Client: What surface does this minibinder cover on the PAS domain-containing protein from Thalassobaculum?

The target sequence: MALRESWPGAFLGEPPARDMRLEAERVATGLVEGDRRELDRLFDTMDSNAPELVWSPDQAELSCDILGFLRRYWIERKRGDDLPLSSGIDAMDLVPALGYVMLMEPMDGGSDFLYRVYGSRIVDYSKTEMTGKRVWDVPSPLVAAYFMATYKAVCIRREPLYTFHRSRLAQFHAQWERLILPFANADGQIDRLLVGNVPRLQR

The starting binder: MISLEEFAVLLDLYDILKKQFPDISDEEAVRIFRAFIRRYRRDNPDQPRLTLANAEFIRELFREFLREWERQ

Predicted starting complex, target first:
Amino acid sequence: MALRESWPGAFLGEPPARDMRLEAERVATGLVEGDRRELDRLFDTMDSNAPELVWSPDQAELSCDILGFLRRYWIERKRGDDLPLSSGIDAMDLVPALGYVMLMEPMDGGSDFLYRVYGSRIVDYSKTEMTGKRVWDVPSPLVAAYFMATYKAVCIRREPLYTFHRSRLAQFHAQWERLILPFANADGQIDRLLVGNVPRLQR
Amino acid sequence: MISLEEFAVLLDLYDILKKQFPDISDEEAVRIFRAFIRRYRRDNPDQPRLTLANAEFIRELFREFLREWERQ
Repeated sequence: MALRESWPGAFLGEPPARDMRLEAERVATGLVEGDRRELDRLFDTMDSNAPELVWSPDQAELSCDILGFLRRYWIERKRGDDLPLSSGIDAMDLVPALGYVMLMEPMDGGSDFLYRVYGSRIVDYSKTEMTGKRVWDVPSPLVAAYFMATYKAVCIRREPLYTFHRSRLAQFHAQWERLILPFANADGQIDRLLVGNVPRLQR
Repeated sequence: MISLEEFAVLLDLYDILKKQFPDISDEEAVRIFRAFIRRYRRDNPDQPRLTLANAEFIRELFREFLREWERQ
């Protein structure tokens, strides 16, 4: 029922609310189109250096051995122009990277993502266990919007995304390299993102 | 189908391995895991999967396996 109820707040002309979901949508749209203006504004708001992003990185663009392994894992499972099947993801195959992987499940039509797997080495650096939680549960709304934007953009473009950002925020005290790898179900819908998330101490 | 229980058990074993050998290379870690899983599946043919119900038993076997590995 979309019927209007008599609601006192409604007749008071409440101001438009900005929320981080709209911010994440704007940033994601920009990333898909190669326009960084909204991303750069988000990081200016956080007083942080803008991240580096590379769509569909080749092996030479990944100096991190963990991310290089994950790229090869994804390439080997690609089915011509089709994304690899999520049903083929096997923890035993991922042992070289296991402490650094996250397995993300799109929720609410892609408006949120659930952390199904959250590597223990990521916990060691972040001091936060995210298994079973959602991206919007990340304590910093601006950081959550950044993560959301990257995951949304990957789901739209249906190709890998490499990101590098510096964490000067309380919950991230390191340099983070990510490789976001889309996997699809048998119907061709992206139902998993396999993410390598590798910290380095910032000195 | 993704087995989240296998992920959980393997992450637990990964913690044990990194605590025992904090500077271990990724290549050596893979060799240890594959050798352990092969032995575990051989010795437990009726229940070859890593499950939460057997996690303590599997952890004990893995710690013993790592002690054997260190002696080589």

Consultant: A largely nonpolar patch, including target Ile89, Ala91, Met92, Leu98 and Val117, bordered by polar Asp90, Arg116, Ser120 and Arg192. Every structure and outcome here is computed, not measured.

Client: In the first trial, the starting design is the parent. If its first helix acquires Phe7→Leu, which way does binding move?

Consultant: Sharply upward, by prediction. Leu7 keeps the ring's contacts with target Ala91, Leu94, Leu98 and Val117, trading Ile89 for Leu103. The binder shifts, and its Ile2 forms backbone hydrogen bonds with target Asp90 and Ala91. The smaller side chain probably permits better seating. This becomes the parent.

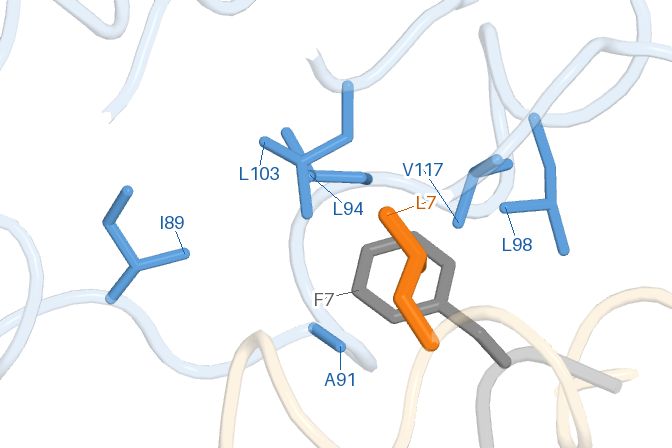
Phe7→Leu, old side chain gray and new orange, with target residues including Leu94, Leu98 and Leu103 in blue. Throughout, dashed lines are the polar contacts of just the one model drawn; only those that persist from model to model count as bonds in the text.

Client: Does Leu11→Trp, one turn along, improve recognition?

Consultant: No, predicted recognition worsens greatly. Leu11 rests against target Leu98, while the variant cannot be placed reliably. Tryptophan may be too bulky here.

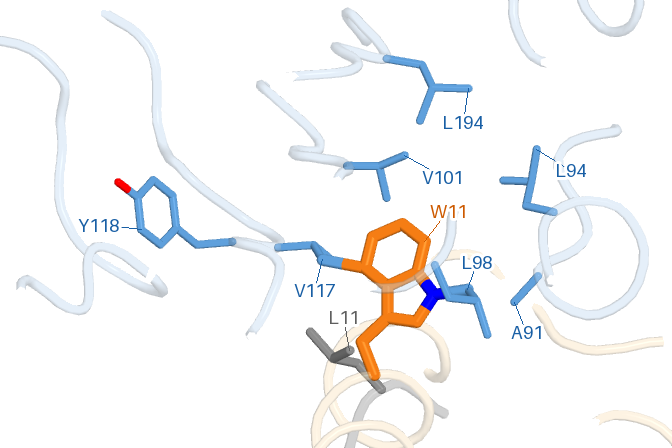
Leu11→Trp with target Leu94, Leu98 and Val117.

Client: Is Asp15→Ser likely to gain or lose affinity?

Consultant: It is expected to lose a lot. Asp15, in the first helix, hydrogen-bonds to target Ser120, which the shorter serine hardly reaches. Binder Leu7 also loses target Leu103. The bond plausibly secures this end of the helix.

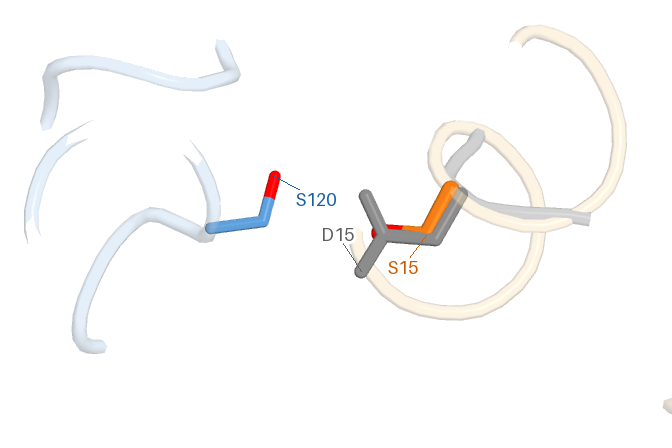
Asp15→Ser with target Ser120.

Client: Weaker or stronger with Ile2→Lys, in the opening loop?

Consultant: Much weaker, as modelled. Besides its backbone bonds, Ile2 lies against target Ala91. Lysine leaves no trustworthy pose, perhaps because a long, charged chain suits that nonpolar spot poorly.

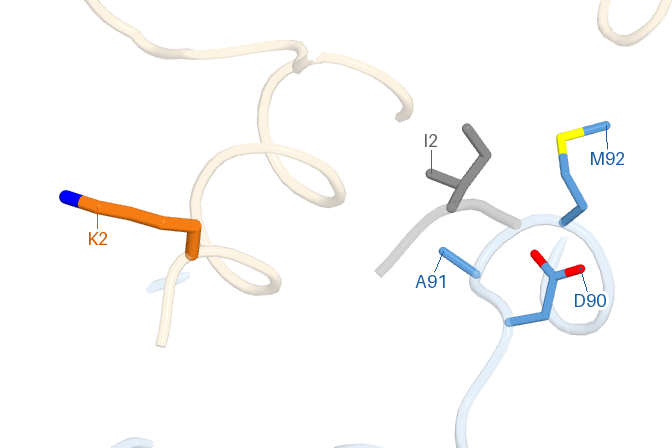
Ile2→Lys laid onto the parent's pose, with target Asp90, Ala91 and Met92.

Client: Would Glu5→Asp + Leu10→Tyr, both in the first helix, give a firmer hold?

Consultant: No, a far looser one is predicted. Glu5 forms salt bridges with target Arg116 and Arg192, and Leu10 touches target Ala91 and Leu98. The variant's placement is uncertain. Either the shortened acid or the larger ring could be responsible.

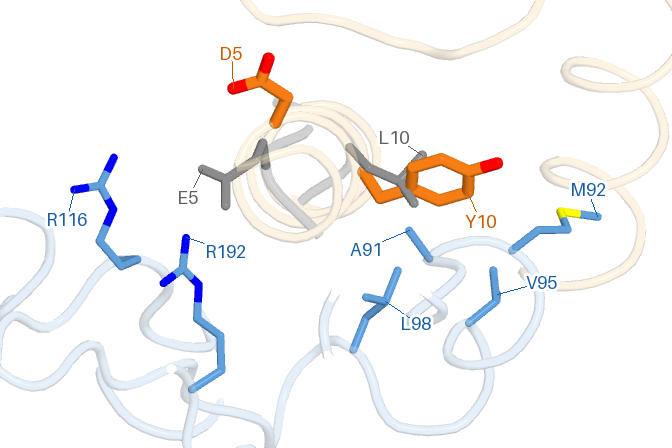
Glu5→Asp + Leu10→Tyr with target Ala91, Leu98, Arg116 and Arg192.

Client: Does Ile2→Trp + Leu7→Asn compromise binding relative to the parent?

Consultant: Yes, severely, in the prediction. The binder shifts, and Trp2 gives up the backbone bonds to occupy much of Leu7's former site, including target Leu94, Leu103 and Val117. Polar Asn7 keeps only Leu98. The ring apparently cannot repay those losses, though the mutations' effects are inseparable.

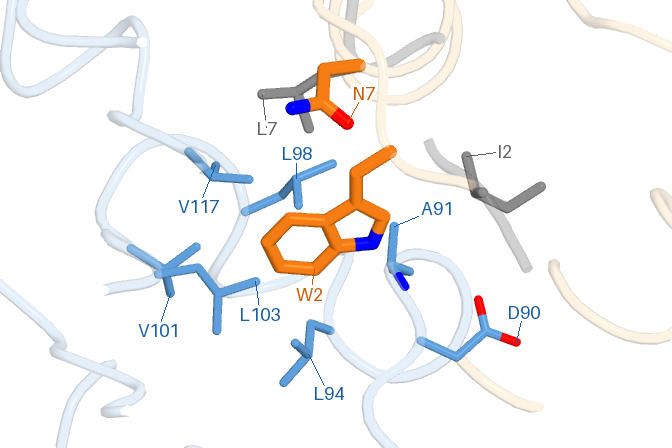
Ile2→Trp + Leu7→Asn, the old binder laid onto the new pose, with target Ala91, Leu94, Leu98 and Val117.

Client: If the parent acquires Leu4→Val, early in the first helix, where does binding go?

Consultant: Probably nowhere; the prediction stays flat. Valine loses target Ser86 but retains Ile89 and Leu103, suggesting that those nonpolar contacts suffice. Leu4 stays.

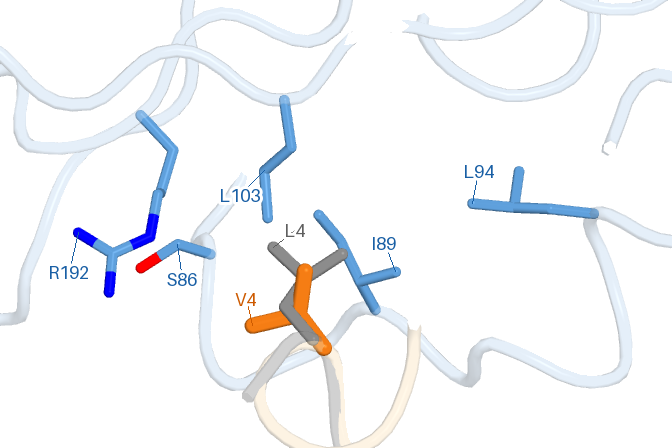
Leu4→Val with target Ser86, Ile89 and Leu103.

Client: Does Leu4→Phe improve recognition?

Consultant: No, computed recognition is about the same. The ring keeps leucine's partners and adds target Phe183, Arg192 and Leu194, while binder Leu7 loses target Ala91. Touching more surface need not help, and the parent stands.

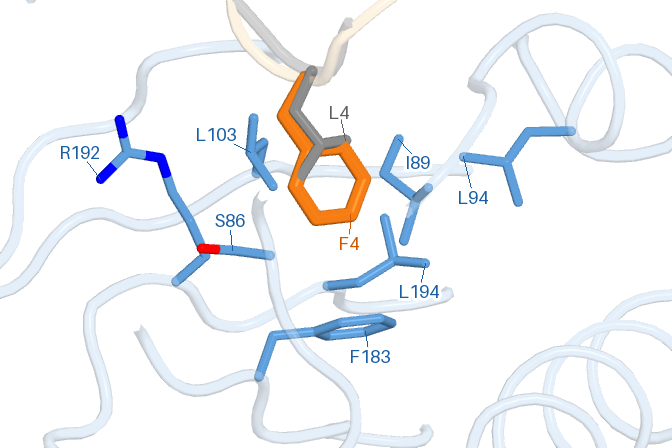
Leu4→Phe with target Ile89, Leu103, Phe183 and Leu194.

Client: Should Ile2→Tyr gain or lose affinity?

Consultant: A large loss is predicted. No dependable arrangement replaces the one that bonds Ile2 to target Asp90 and Ala91. Together with lysine, this suggests that the position prefers something compact and nonpolar.

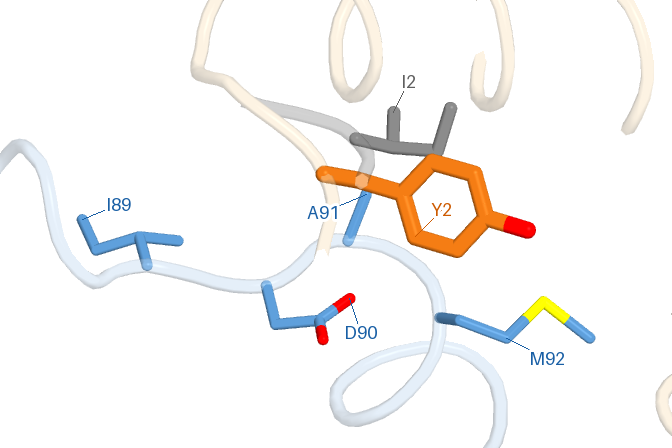
Ile2→Tyr with target Ile89, Asp90, Ala91 and Met92.

Client: Weaker or stronger with Phe33→Trp, in the second helix?

Consultant: Far weaker, by prediction. Phe33 leans on target Met92 and Val95; tryptophan keeps Met92 but exchanges Val95 for Ala91 and Leu98. The pose moves and binder Ile2 loses its backbone bonds, so the larger ring may lever the binder out of position.

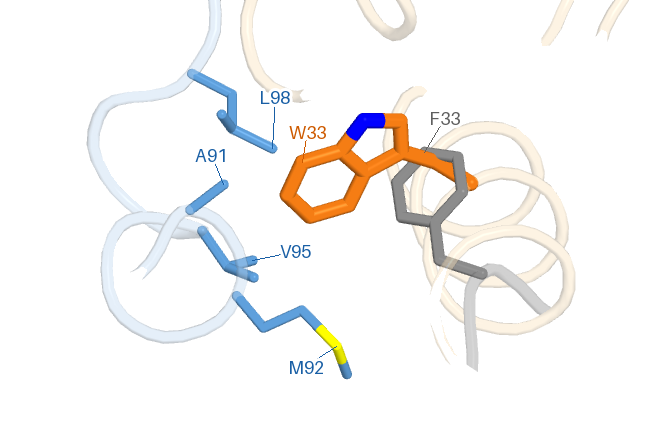
Phe33→Trp with target Ala91, Met92, Val95 and Leu98.

Client: Would the binder hold more firmly with Ile2→Val + Ala8→Pro?

Consultant: Yes, a firmer hold is predicted. Val2 preserves the backbone bonds and touches target Met92 as well as Ala91. In the first helix, Ala8 only grazes target Arg116 and Val117, whereas Pro8 settles against Val117, despite proline's tendency to disrupt helices. Either mutation may supply the gain, and both enter the parent.

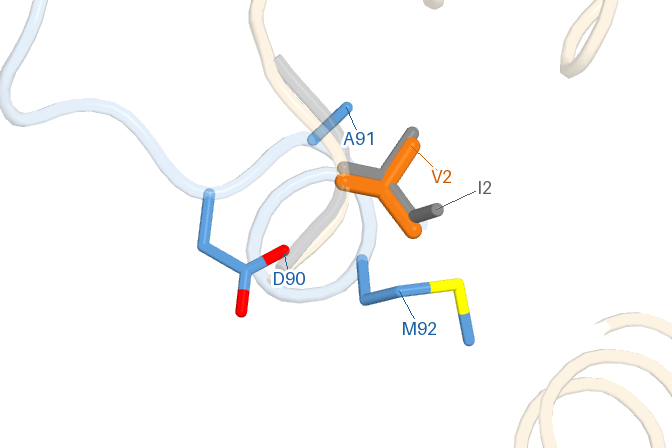
Ile2→Val with target Asp90, Ala91 and Met92.

Client: Does Val2→Asn + Tyr14→Asn compromise binding?

Consultant: Yes, modelled binding falls steeply. Asn2 loses the backbone bonds and merely brushes the target, while Asn14, in the first helix, still meets target Leu98. Binder Glu5 also loses target Arg192, and binder Leu7 loses Leu98. The contacts point toward position 2, but neither mutation is isolated.

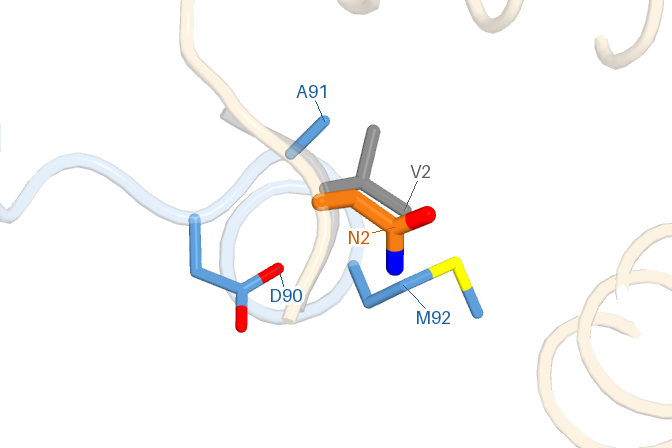
Val2→Asn with target Asp90, Ala91 and Met92.

Client: If the parent's second helix acquires Val30→Ala, which way does binding move?

Consultant: Downward, the prediction says. Val30 covers target Met92 and Val95; alanine scarcely reaches Met92, and binder Leu4 loses target Arg192. A lone methyl group seems too small for this patch.

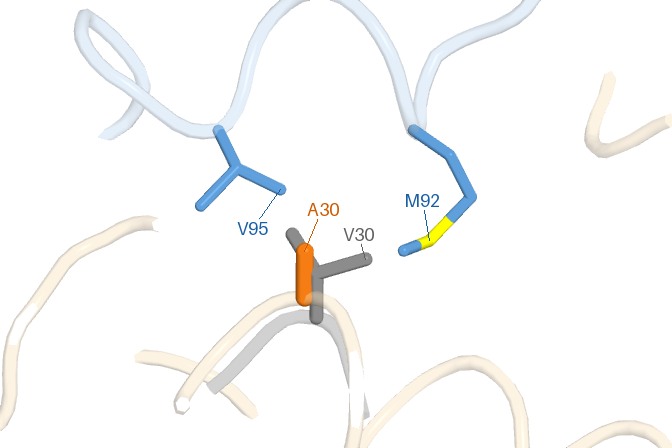
Val30→Ala with target Met92 and Val95.

Client: Does Tyr14→Thr + Asp26→Trp improve recognition?

Consultant: No, predicted recognition is much worse. Thr14 nearly loses tyrosine's contact with target Leu98, while Trp26, in the second helix, touches target Pro96 as aspartate does. Reduced packing at 14 could matter, but so could the new bulk or lost charge at 26.

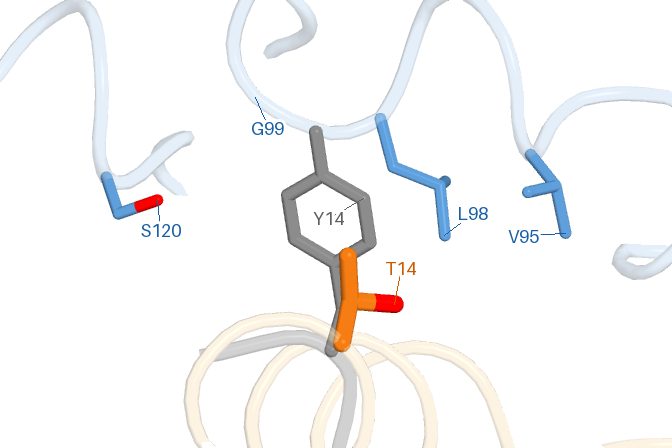
Tyr14→Thr with target Val95, Leu98, Gly99 and Ser120.

Client: Is Leu11→His likely to gain or lose affinity?

Consultant: It is predicted to gain. Histidine keeps target Leu98, adds Val117, Gly119 and Ser120, and hydrogen-bonds to Ser120's backbone. Binder Tyr14 also picks up target Gly99. A polar ring smaller than tryptophan's seems to suit this border between nonpolar and polar surface. His11 is kept.

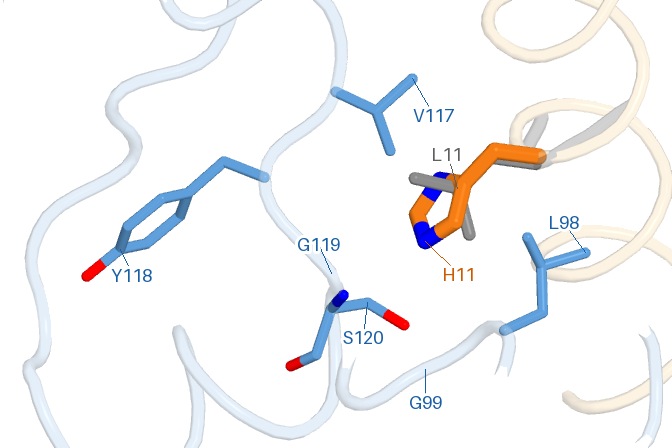
Leu11→His with target Leu98, Val117, Gly119 and Ser120.

Client: Which design is best overall?

Consultant: The one carrying Ile2→Val + Phe7→Leu + Ala8→Pro + Leu11→His. Its interface is confidently modelled, and its predicted binding far exceeds the starting design's.

Its sequence: MVSLEELPVLHDLYDILKKQFPDISDEEAVRIFRAFIRRYRRDNPDQPRLTLANAEFIRELFREFLREWERQ

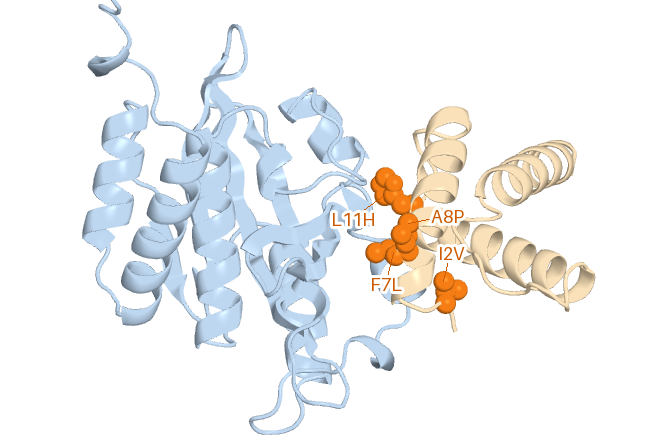
The whole final complex, target pale blue and binder pale orange, with side chains that differ from the start as orange spheres.

Client: What does this target want from a binder?

Consultant: The predictions favor a compact nonpolar residue at binder position 2, its backbone bonded to target Asp90 and Ala91, and leucine rather than phenylalanine at 7, among target Leu94, Leu98, Leu103 and Val117. They favor binder His11 and Asp15 for hydrogen bonds to target Ser120, and binder Val30 and Phe33 over target Met92 and Val95. Position 4 accepts nonpolar side chains of several sizes.

The best model also uses binder Glu5's salt bridges and packing from Pro8, Leu10 and Tyr14, though no trial isolates their contributions. The predictions argue against lysine or tyrosine at 2, tryptophan at 11 or 33, and shortening 15 or 30 until they no longer reach their partners.